# Varying an antibody against archaeal translation initiation factor 5A

On one strand of archaeal translation initiation factor 5A sits an arginine that meets the starting antibody in two ways, pairing with a glutamate and lying against a methionine. The designs below explore the mix of charged and nonpolar surface around it, one mutation at a time. All structures and binding outcomes here come from computation, not from measurement.

Target sequence: MEKLFNSAKELKDGKYILIDDIPCRVVGIDTSKPGKHGAAKMRVTAIGVFDGQKKQWLGPSDQDVEVPIIDRGNAQIVSMNGNVAQLMDTTTFETFELTVPEEMLANAAPGKEVELLSAMGKKAIVRVR

Starting antibody Fv: VH: QVQLQESGPGLVKPSETLSLTCTVSGFSSSEDEWHWVRQAPGKGLEWLGVINGKGSTTYNTPFTSRLTISVDTSKNQFSLKLSSVTAADTAVYYCARDFMGIQIHWGQGTLVTVSS VL: EIVLTQSPDFQSVTPKEKVTITCRASQSSGYNLHWYQQKPDQSPKLLIKHLEFLVSGIPSRFSGSGSGTDFTLTINSLEAEDAATYYCQQSLNGQTTFGQGTKLEIK

Modelled complex:
Amino acid sequence: MEKLFNSAKELKDGKYILIDDIPCRVVGIDTSKPGKHGAAKMRVTAIGVFDGQKKQWLGPSDQDVEVPIIDRGNAQIVSMNGNVAQLMDTTTFETFELTVPEEMLANAAPGKEVELLSAMGKKAIVRVR
Amino acid sequence: QVQLQESGPGLVKPSETLSLTCTVSGFSSSEDEWHWVRQAPGKGLEWLGVINGKGSTTYNTPFTSRLTISVDTSKNQFSLKLSSVTAADTAVYYCARDFMGIQIHWGQGTLVTVSS
Amino acid sequence: EIVLTQSPDFQSVTPKEKVTITCRASQSSGYNLHWYQQKPDQSPKLLIKHLEFLVSGIPSRFSGSGSGTDFTLTINSLEAEDAATYYCQQSLNGQTTFGQGTKLEIK
Repeated sequence: MEKLFNSAKELKDGKYILIDDIPCRVVGIDTSKPGKHGAAKMRVTAIGVFDGQKKQWLGPSDQDVEVPIIDRGNAQIVSMNGNVAQLMDTTTFETFELTVPEEMLANAAPGKEVELLSAMGKKAIVRVR
Repeated sequence: QVQLQESGPGLVKPSETLSLTCTVSGFSSSEDEWHWVRQAPGKGLEWLGVINGKGSTTYNTPFTSRLTISVDTSKNQFSLKLSSVTAADTAVYYCARDFMGIQIHWGQGTLVTVSS
Repeated sequence: EIVLTQSPDFQSVTPKEKVTITCRASQSSGYNLHWYQQKPDQSPKLLIKHLEFLVSGIPSRFSGSGSGTDFTLTINSLEAEDAATYYCQQSLNGQTTFGQGTKLEIK
């Protein structure tokens, strides 16, 4: 199960939303007052969890939105080849490769632990410890 | 409503360990992280470190050898120990609640003076 | 290492005028840059989160903008109560960094 449905009115800062199938984390919500009939209008601003890009969702507050299932994990850096880390999941012992974001490269070295975020079939390193 | 309150001795002798506790009321989320930040008199804010509810810590690099942050979830408290203090460690010490990398709630701060 | 450099360090300002404070990051922060206000003998108070989003209860005369490594806090019509020290802040890779601060005083 990669995603769920929820009413847009349940969104808050820090919650997750899919926008064009891209998992995003909410950073701001503007709501307009409804007329005599109908739901409030919402502008939800969110940041893509993998690409860092701003995305917006516009719609009525009672409309369903898609919410990604977010999984968090940990891995250890086994080796580095440029900006690519060979990793081992500390729970499953699976091995795999991920690119280390530029802002984290100085901290990335064999033996360091990384935090992972997974959603919609993608994984990324979100912190080097 | 989350509120944070720092407590501990206001005077510490040089070479001893500075020890502070932050008591949290209204504690609500496993995603919250807890920071210590200090401010020397007349100076800017200096981040010391962060701890999550599971006890995982990250420290600012200059403090890694002297700083310990710990959490006691049964008491809704987290604490700071800074060893081998000098006069340069005189500061107002704040605890703060982190949400999404932002210090959204701050304690009132407590002045710790390092003096003979 | 991430360094945030604010400009100016100090500014004497006139009520009703527009004030601009800048923050330059040594590395791109995307939307992970925030602004705080600190009045004398008080704790810092969050003003703006994620570059541009005004925190609930903060007056609309405050705004934030920027991209890449260059960020700006603007006070569009300064009031006397805005005399304070302002900090930008970034969190990357679990590390938190504050700018050195910008002090505003009323002329």

Residues are numbered sequentially along each chain, not by an antibody scheme. Antibody residues are marked heavy or light, and the arginine above is target Arg25. Each design is compared with the reference, the best design so far.

## 1. Light N93G

Predicted binding is improved by light N93G, which becomes the reference. In CDR-L3, light Asn93 rests against target Met104 and Val128 and hydrogen-bonds to the Val128 backbone. Glycine only grazes target Met104, Val126, Arg127 and Val128. Losing contacts does not explain a gain, but glycine's small size and flexible backbone may let the loop sit more comfortably beside the target strand.

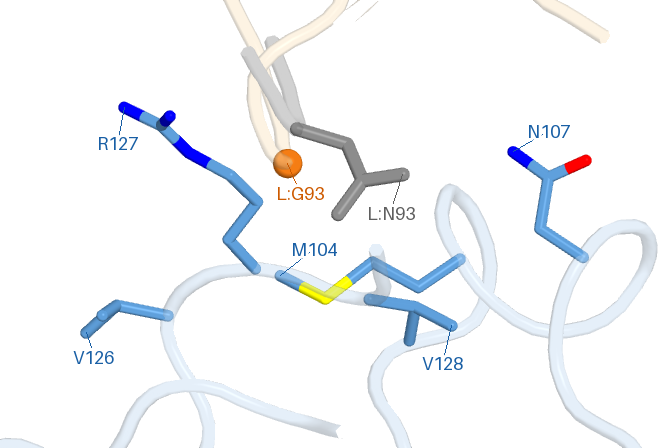
Light N93G near target Met104, Val126, Arg127 and Val128, with the old side chain gray, the new residue orange and the target's residues blue. These views use one predicted model apiece and draw its polar contacts as dashes; the description keeps to bonds found in a majority of the models.

## 2. Light G93R

Light G93R scores far below the reference. Where glycine makes only glancing contact, arginine forms a salt bridge with target Glu103 and leans on Met104 and Val126. These contacts look attractive, but fitting a long side chain here probably costs more than they return. Glycine stays.

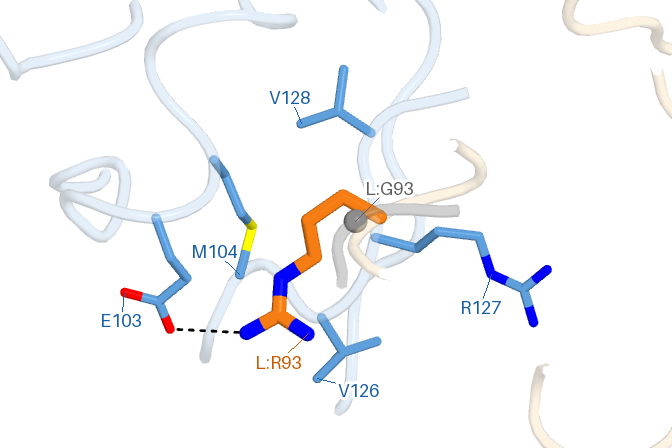
Light G93R with target Glu103, Met104 and Val126 to Val128.

## 3. Light L92H

With light L92H, the modelled interaction gets weaker. Light Leu92 in CDR-L3 lies against target Glu103, and histidine keeps that contact while adding a hydrogen bond. The bond may not repay the cost of drawing polar groups away from water, and leucine is kept.

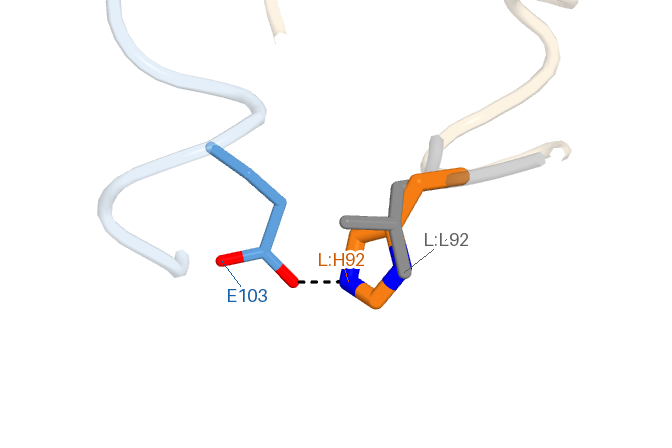
Light L92H beside target Glu103.

## 4. Heavy E33D

Heavy E33D greatly reduces predicted binding and is set aside. Both glutamate and aspartate at this CDR-H1 position form a salt bridge with target Arg127, so the type of contact does not explain the drop. Aspartate is one methylene shorter and may reach its partner only with poorer geometry.

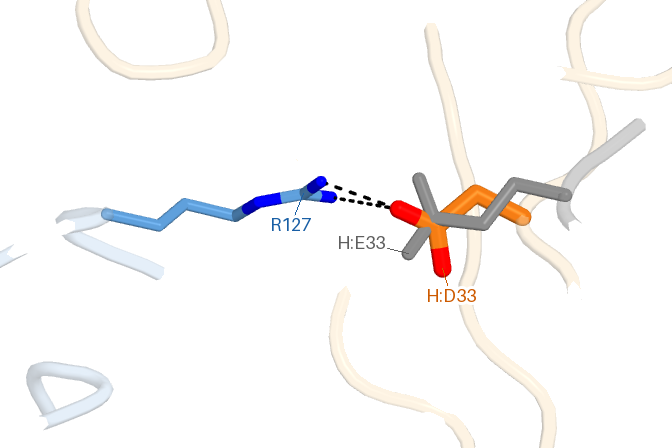
Heavy E33D beside target Arg127.

## 5. Light L51A

Light L51A scores above the reference and is carried forward with light N93G. Neither leucine nor alanine at this CDR-L2 position makes lasting contact with the target. Any explanation is therefore indirect: a smaller side chain might help the loop position its neighbours, light His50, Glu52 and Phe53, which do touch the target.

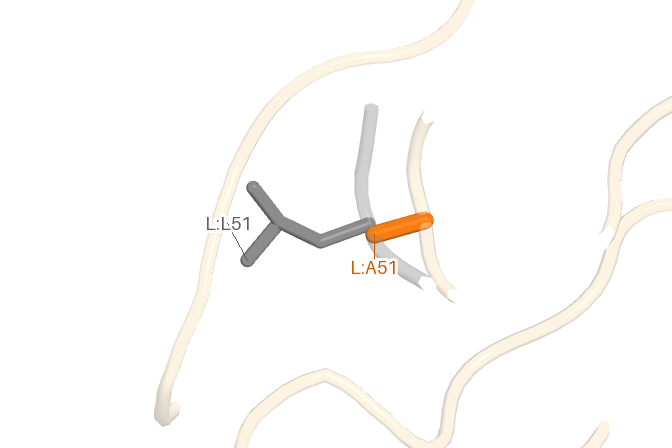
Light L51A, with no target residue near enough to be drawn.

## 6. Heavy M100G

The modelled interaction becomes much weaker with heavy M100G. Heavy Met100 in CDR-H3 covers target Gly14 and Arg25, whereas the glycine variant cannot be placed reliably on the target. A target glycine leaves backbone exposed for a long, flexible side chain to lie on, and losing that cover plausibly unsettles the interface. Methionine remains.

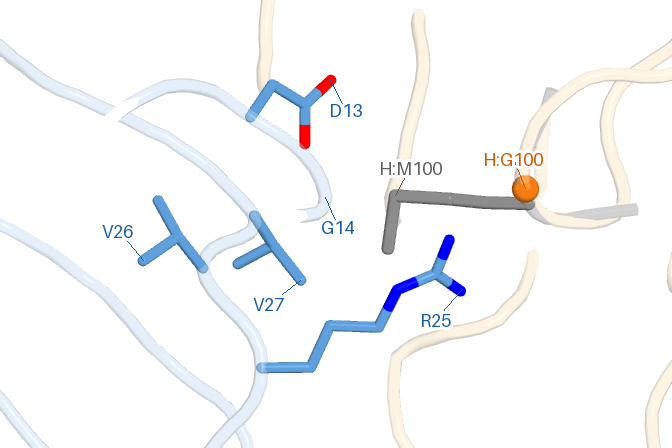
Heavy M100G with target Asp13, Gly14 and Arg25 to Val27.

## 7. Light G93K

Predicted binding falls sharply with light G93K. Glycine skims target Met104 and Val126 to Val128, but lysine yields no dependable bound arrangement, so its contacts cannot be read. Together with asparagine and arginine, it suggests that this position has little room for a side chain. The reference keeps glycine.

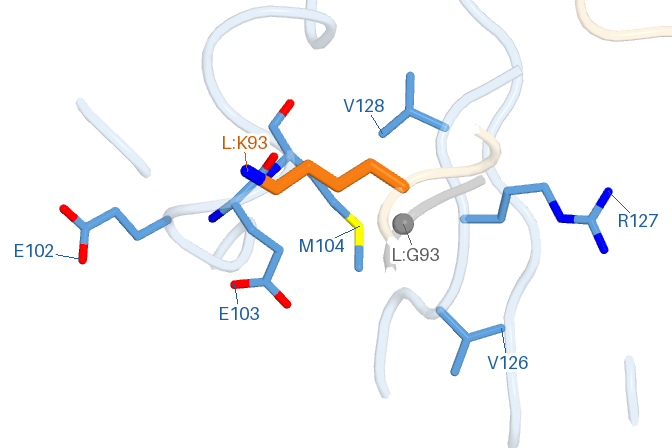
Light G93K laid onto the earlier design's pose, near target Glu102 to Met104 and Val126 to Val128.

## 8. Light F53P

Light F53P lands far below the reference and is dropped. Proline touches the same target residues as this CDR-L2 phenylalanine: Val27, Gly28 and Thr45. Elsewhere, heavy Glu31 gains a salt bridge with target Arg72, and light Gly94 gains a backbone hydrogen bond with target Val128. These contacts do not account for the loss. Proline may cover the strand surface less fully than an aromatic ring, or may strain the loop.

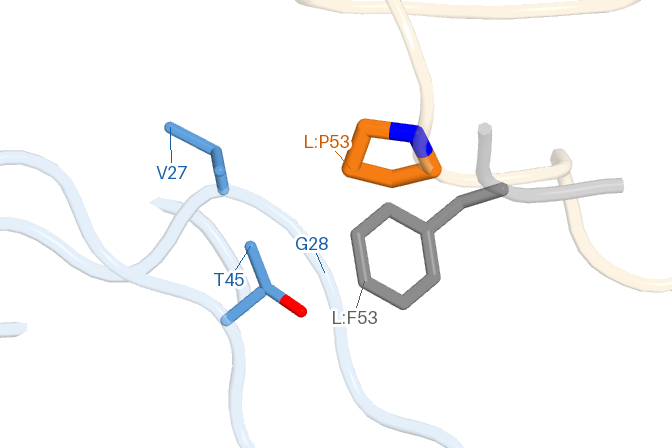
Light F53P with target Val27, Gly28 and Thr45.

## 9. Heavy E33W

Heavy E33W makes the modelled interaction far weaker. In the current reference, heavy Glu33 forms salt bridges with target Arg127 and Arg129; with tryptophan, the antibody's placement is uncertain. The mutation removes the negative charge and adds bulk. Given the aspartate result, both charge and reach seem to matter, and glutamate is retained.

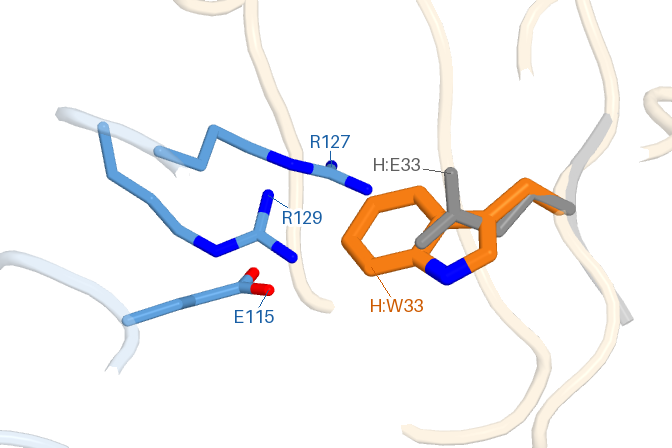
Heavy E33W laid onto the earlier design's pose, with target Glu115, Arg127 and Arg129.

## 10. Heavy M100V

With heavy M100V, predicted binding is greatly reduced. Methionine's contact with target Gly14 and Arg25 gives way to a complex with no trustworthy geometry. Valine is nonpolar but short and branched, so, like glycine, it probably cannot span the distance to this patch. The reference stands.

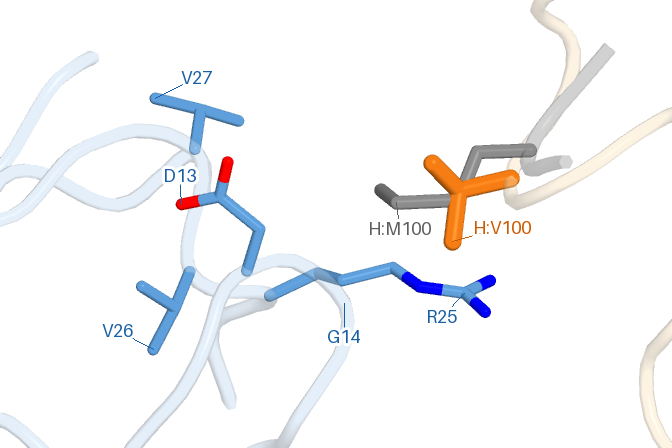
Heavy M100V near target Asp13, Gly14 and Arg25 to Val27.

## 11. Heavy T57D

Heavy T57D scores below the reference, so threonine stays. Both residues at this CDR-H2 position merely brush target Arg129, and aspartate forms no salt bridge with it. The contacts leave the decline unexplained, but they show that placing an acid near an arginine does not ensure pairing.

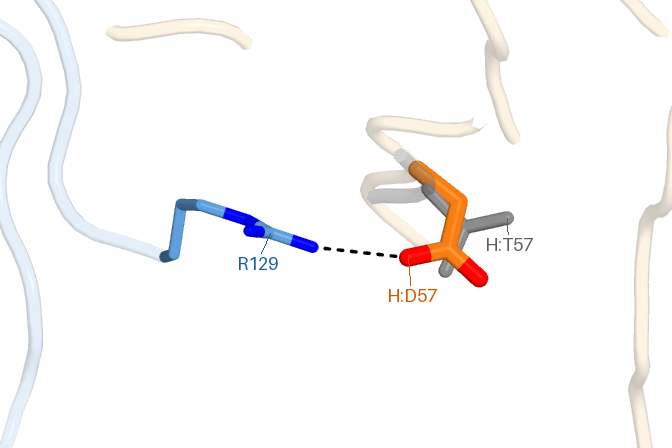
Heavy T57D beside target Arg129.

## 12. Light G94A

Light G94A weakens the modelled interaction by a wide margin and is not kept. Light Gly94 in CDR-L3 hardly meets target Arg127, while alanine presses against it. The added methyl group may crowd the arginine that pairs with heavy Glu33, or the loop may need a backbone shape that comes easily only to glycine.

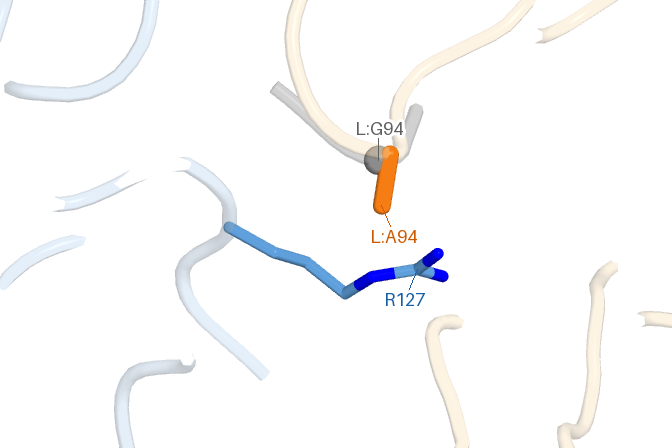
Light G94A beside target Arg127.

## 13. Heavy F99D

Predicted binding drops steeply with heavy F99D. In the reference, heavy Phe99 of CDR-H3 lies against target Asp13; the aspartate variant has no well-defined bound position. Losing the broad ring and bringing like charges together could both contribute. Phenylalanine is retained.

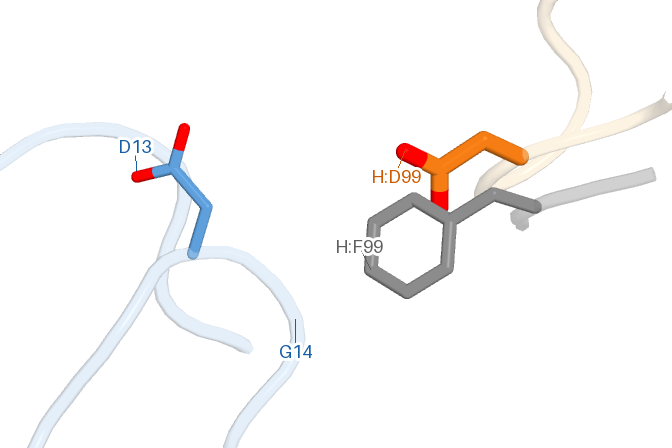
Heavy F99D with target Asp13 and Gly14.

## 14. Heavy S56Q

The modelled interaction gets stronger with heavy S56Q, which joins light N93G/L51A in the reference. Heavy Ser56 in CDR-H2 touches target Arg129 and hydrogen-bonds to it. Glutamine still lies along Arg129 but hydrogen-bonds to target Asn74 instead. In addition, heavy Thr58 settles against Arg129, and light Gly93 gains a backbone-to-backbone hydrogen bond with target Val128. The benefit may come from both the longer reach and a small resettling of the interface.

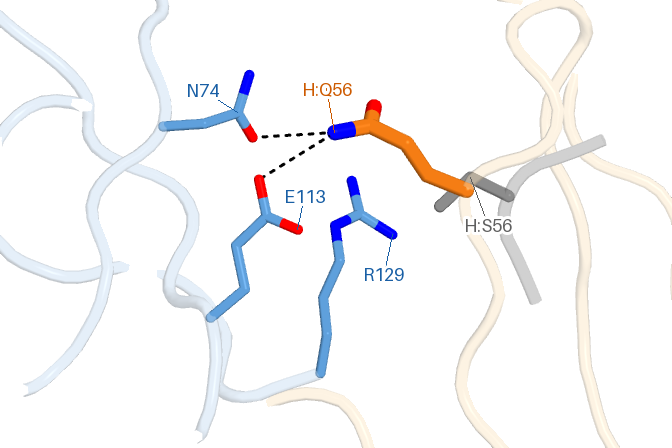
Heavy S56Q with target Asn74, Glu113 and Arg129.

## 15. Light F53V

Light F53V reduces predicted binding. Phenylalanine spans target Val27, Gly28 and Thr45, whereas valine reaches only Val27. Heavy Gln56 also loses its bond to target Asn74, and heavy Thr58 its contact with target Arg129, although heavy Glu33 gains a salt bridge with Arg129 and light Glu52 gains packing against target Lys54. As with proline, a compact side chain seems a poor substitute for the aromatic ring, which stays.

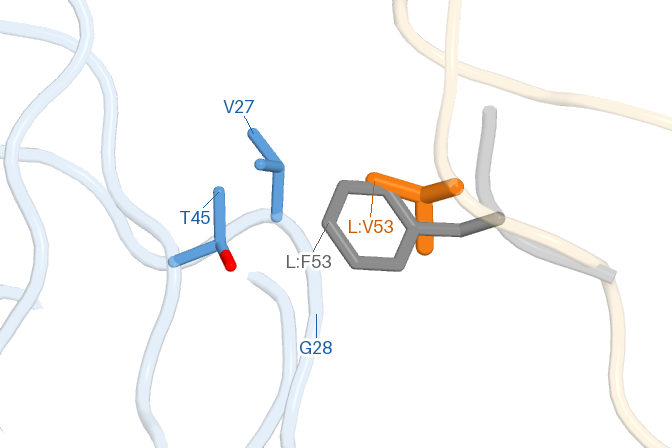
Light F53V with target Val27, Gly28 and Thr45.

## 16. Heavy T58V

Predicted binding is essentially unchanged by heavy T58V, and the reference keeps threonine. The two similarly shaped residues both rest against target Arg129, suggesting that shape matters more than the hydroxyl at this CDR-H2 position. Heavy Gln56 loses its hydrogen bond to target Asn74 at no clear cost, so that bond alone is unlikely to explain the advantage of glutamine.

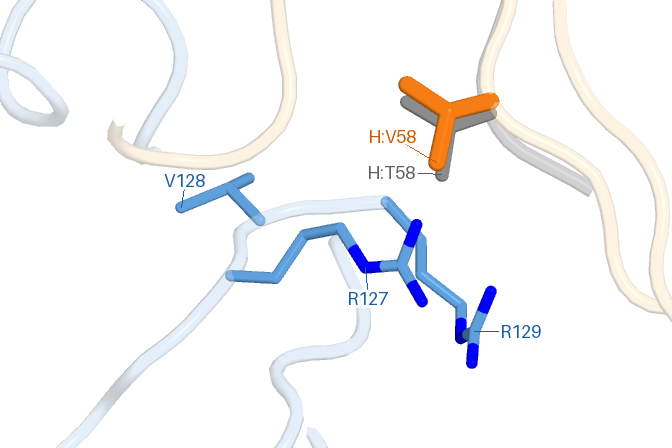
Heavy T58V with target Arg127, Val128 and Arg129.

## The overall best design and what the target wants

The best design is design 14, which combines heavy S56Q with light L51A/N93G. It scores far above the start, and its interface is predicted with confidence.

Final sequence: VH: QVQLQESGPGLVKPSETLSLTCTVSGFSSSEDEWHWVRQAPGKGLEWLGVINGKGQTTYNTPFTSRLTISVDTSKNQFSLKLSSVTAADTAVYYCARDFMGIQIHWGQGTLVTVSS VL: EIVLTQSPDFQSVTPKEKVTITCRASQSSGYNLHWYQQKPDQSPKLLIKHAEFLVSGIPSRFSGSGSGTDFTLTINSLEAEDAATYYCQQSLGGQTTFGQGTKLEIK

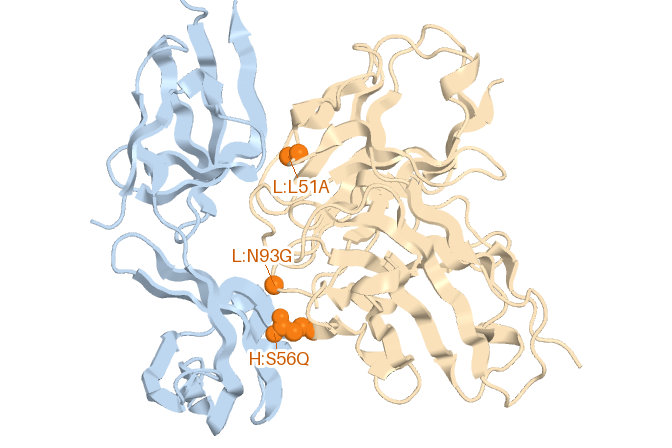
The whole final complex, with the target pale blue, the antibody pale orange and the side chains that differ from the start as orange spheres.

The predictions favor large nonpolar side chains over the target's Asp13 loop and nearby strands: a long methionine at heavy 100 for Gly14 and Arg25, an aromatic ring at heavy 99 for Asp13, and another at light 53 for Val27, Gly28 and Thr45. Around them, light Tyr31 meets target Ile47 and Lys54, light His50 meets target Val27, and light Lys49 and Glu52 pair with target Asp13 and Lys54 respectively. These surrounding positions are not varied, so their importance is untested.

Near target Arg127 and Arg129, the predictions favor glutamate at heavy 33, glutamine at heavy 56, and either threonine or valine at heavy 58. In CDR-L3 they favor leucine at light 92 against target Glu103, and glycines at light 93 and 94, which probably let the backbone approach the target strand. Alanine is preferred to leucine at light 51, despite having no steady contact.

The mutations to avoid, by these predictions, are those that add side chains at light 93 or 94, shrink the large nonpolar residues, shorten or replace heavy Glu33, or put aspartate at heavy 57 or 99. An extra salt bridge or hydrogen bond is not enough on its own, since several designs gain one and still score below the reference.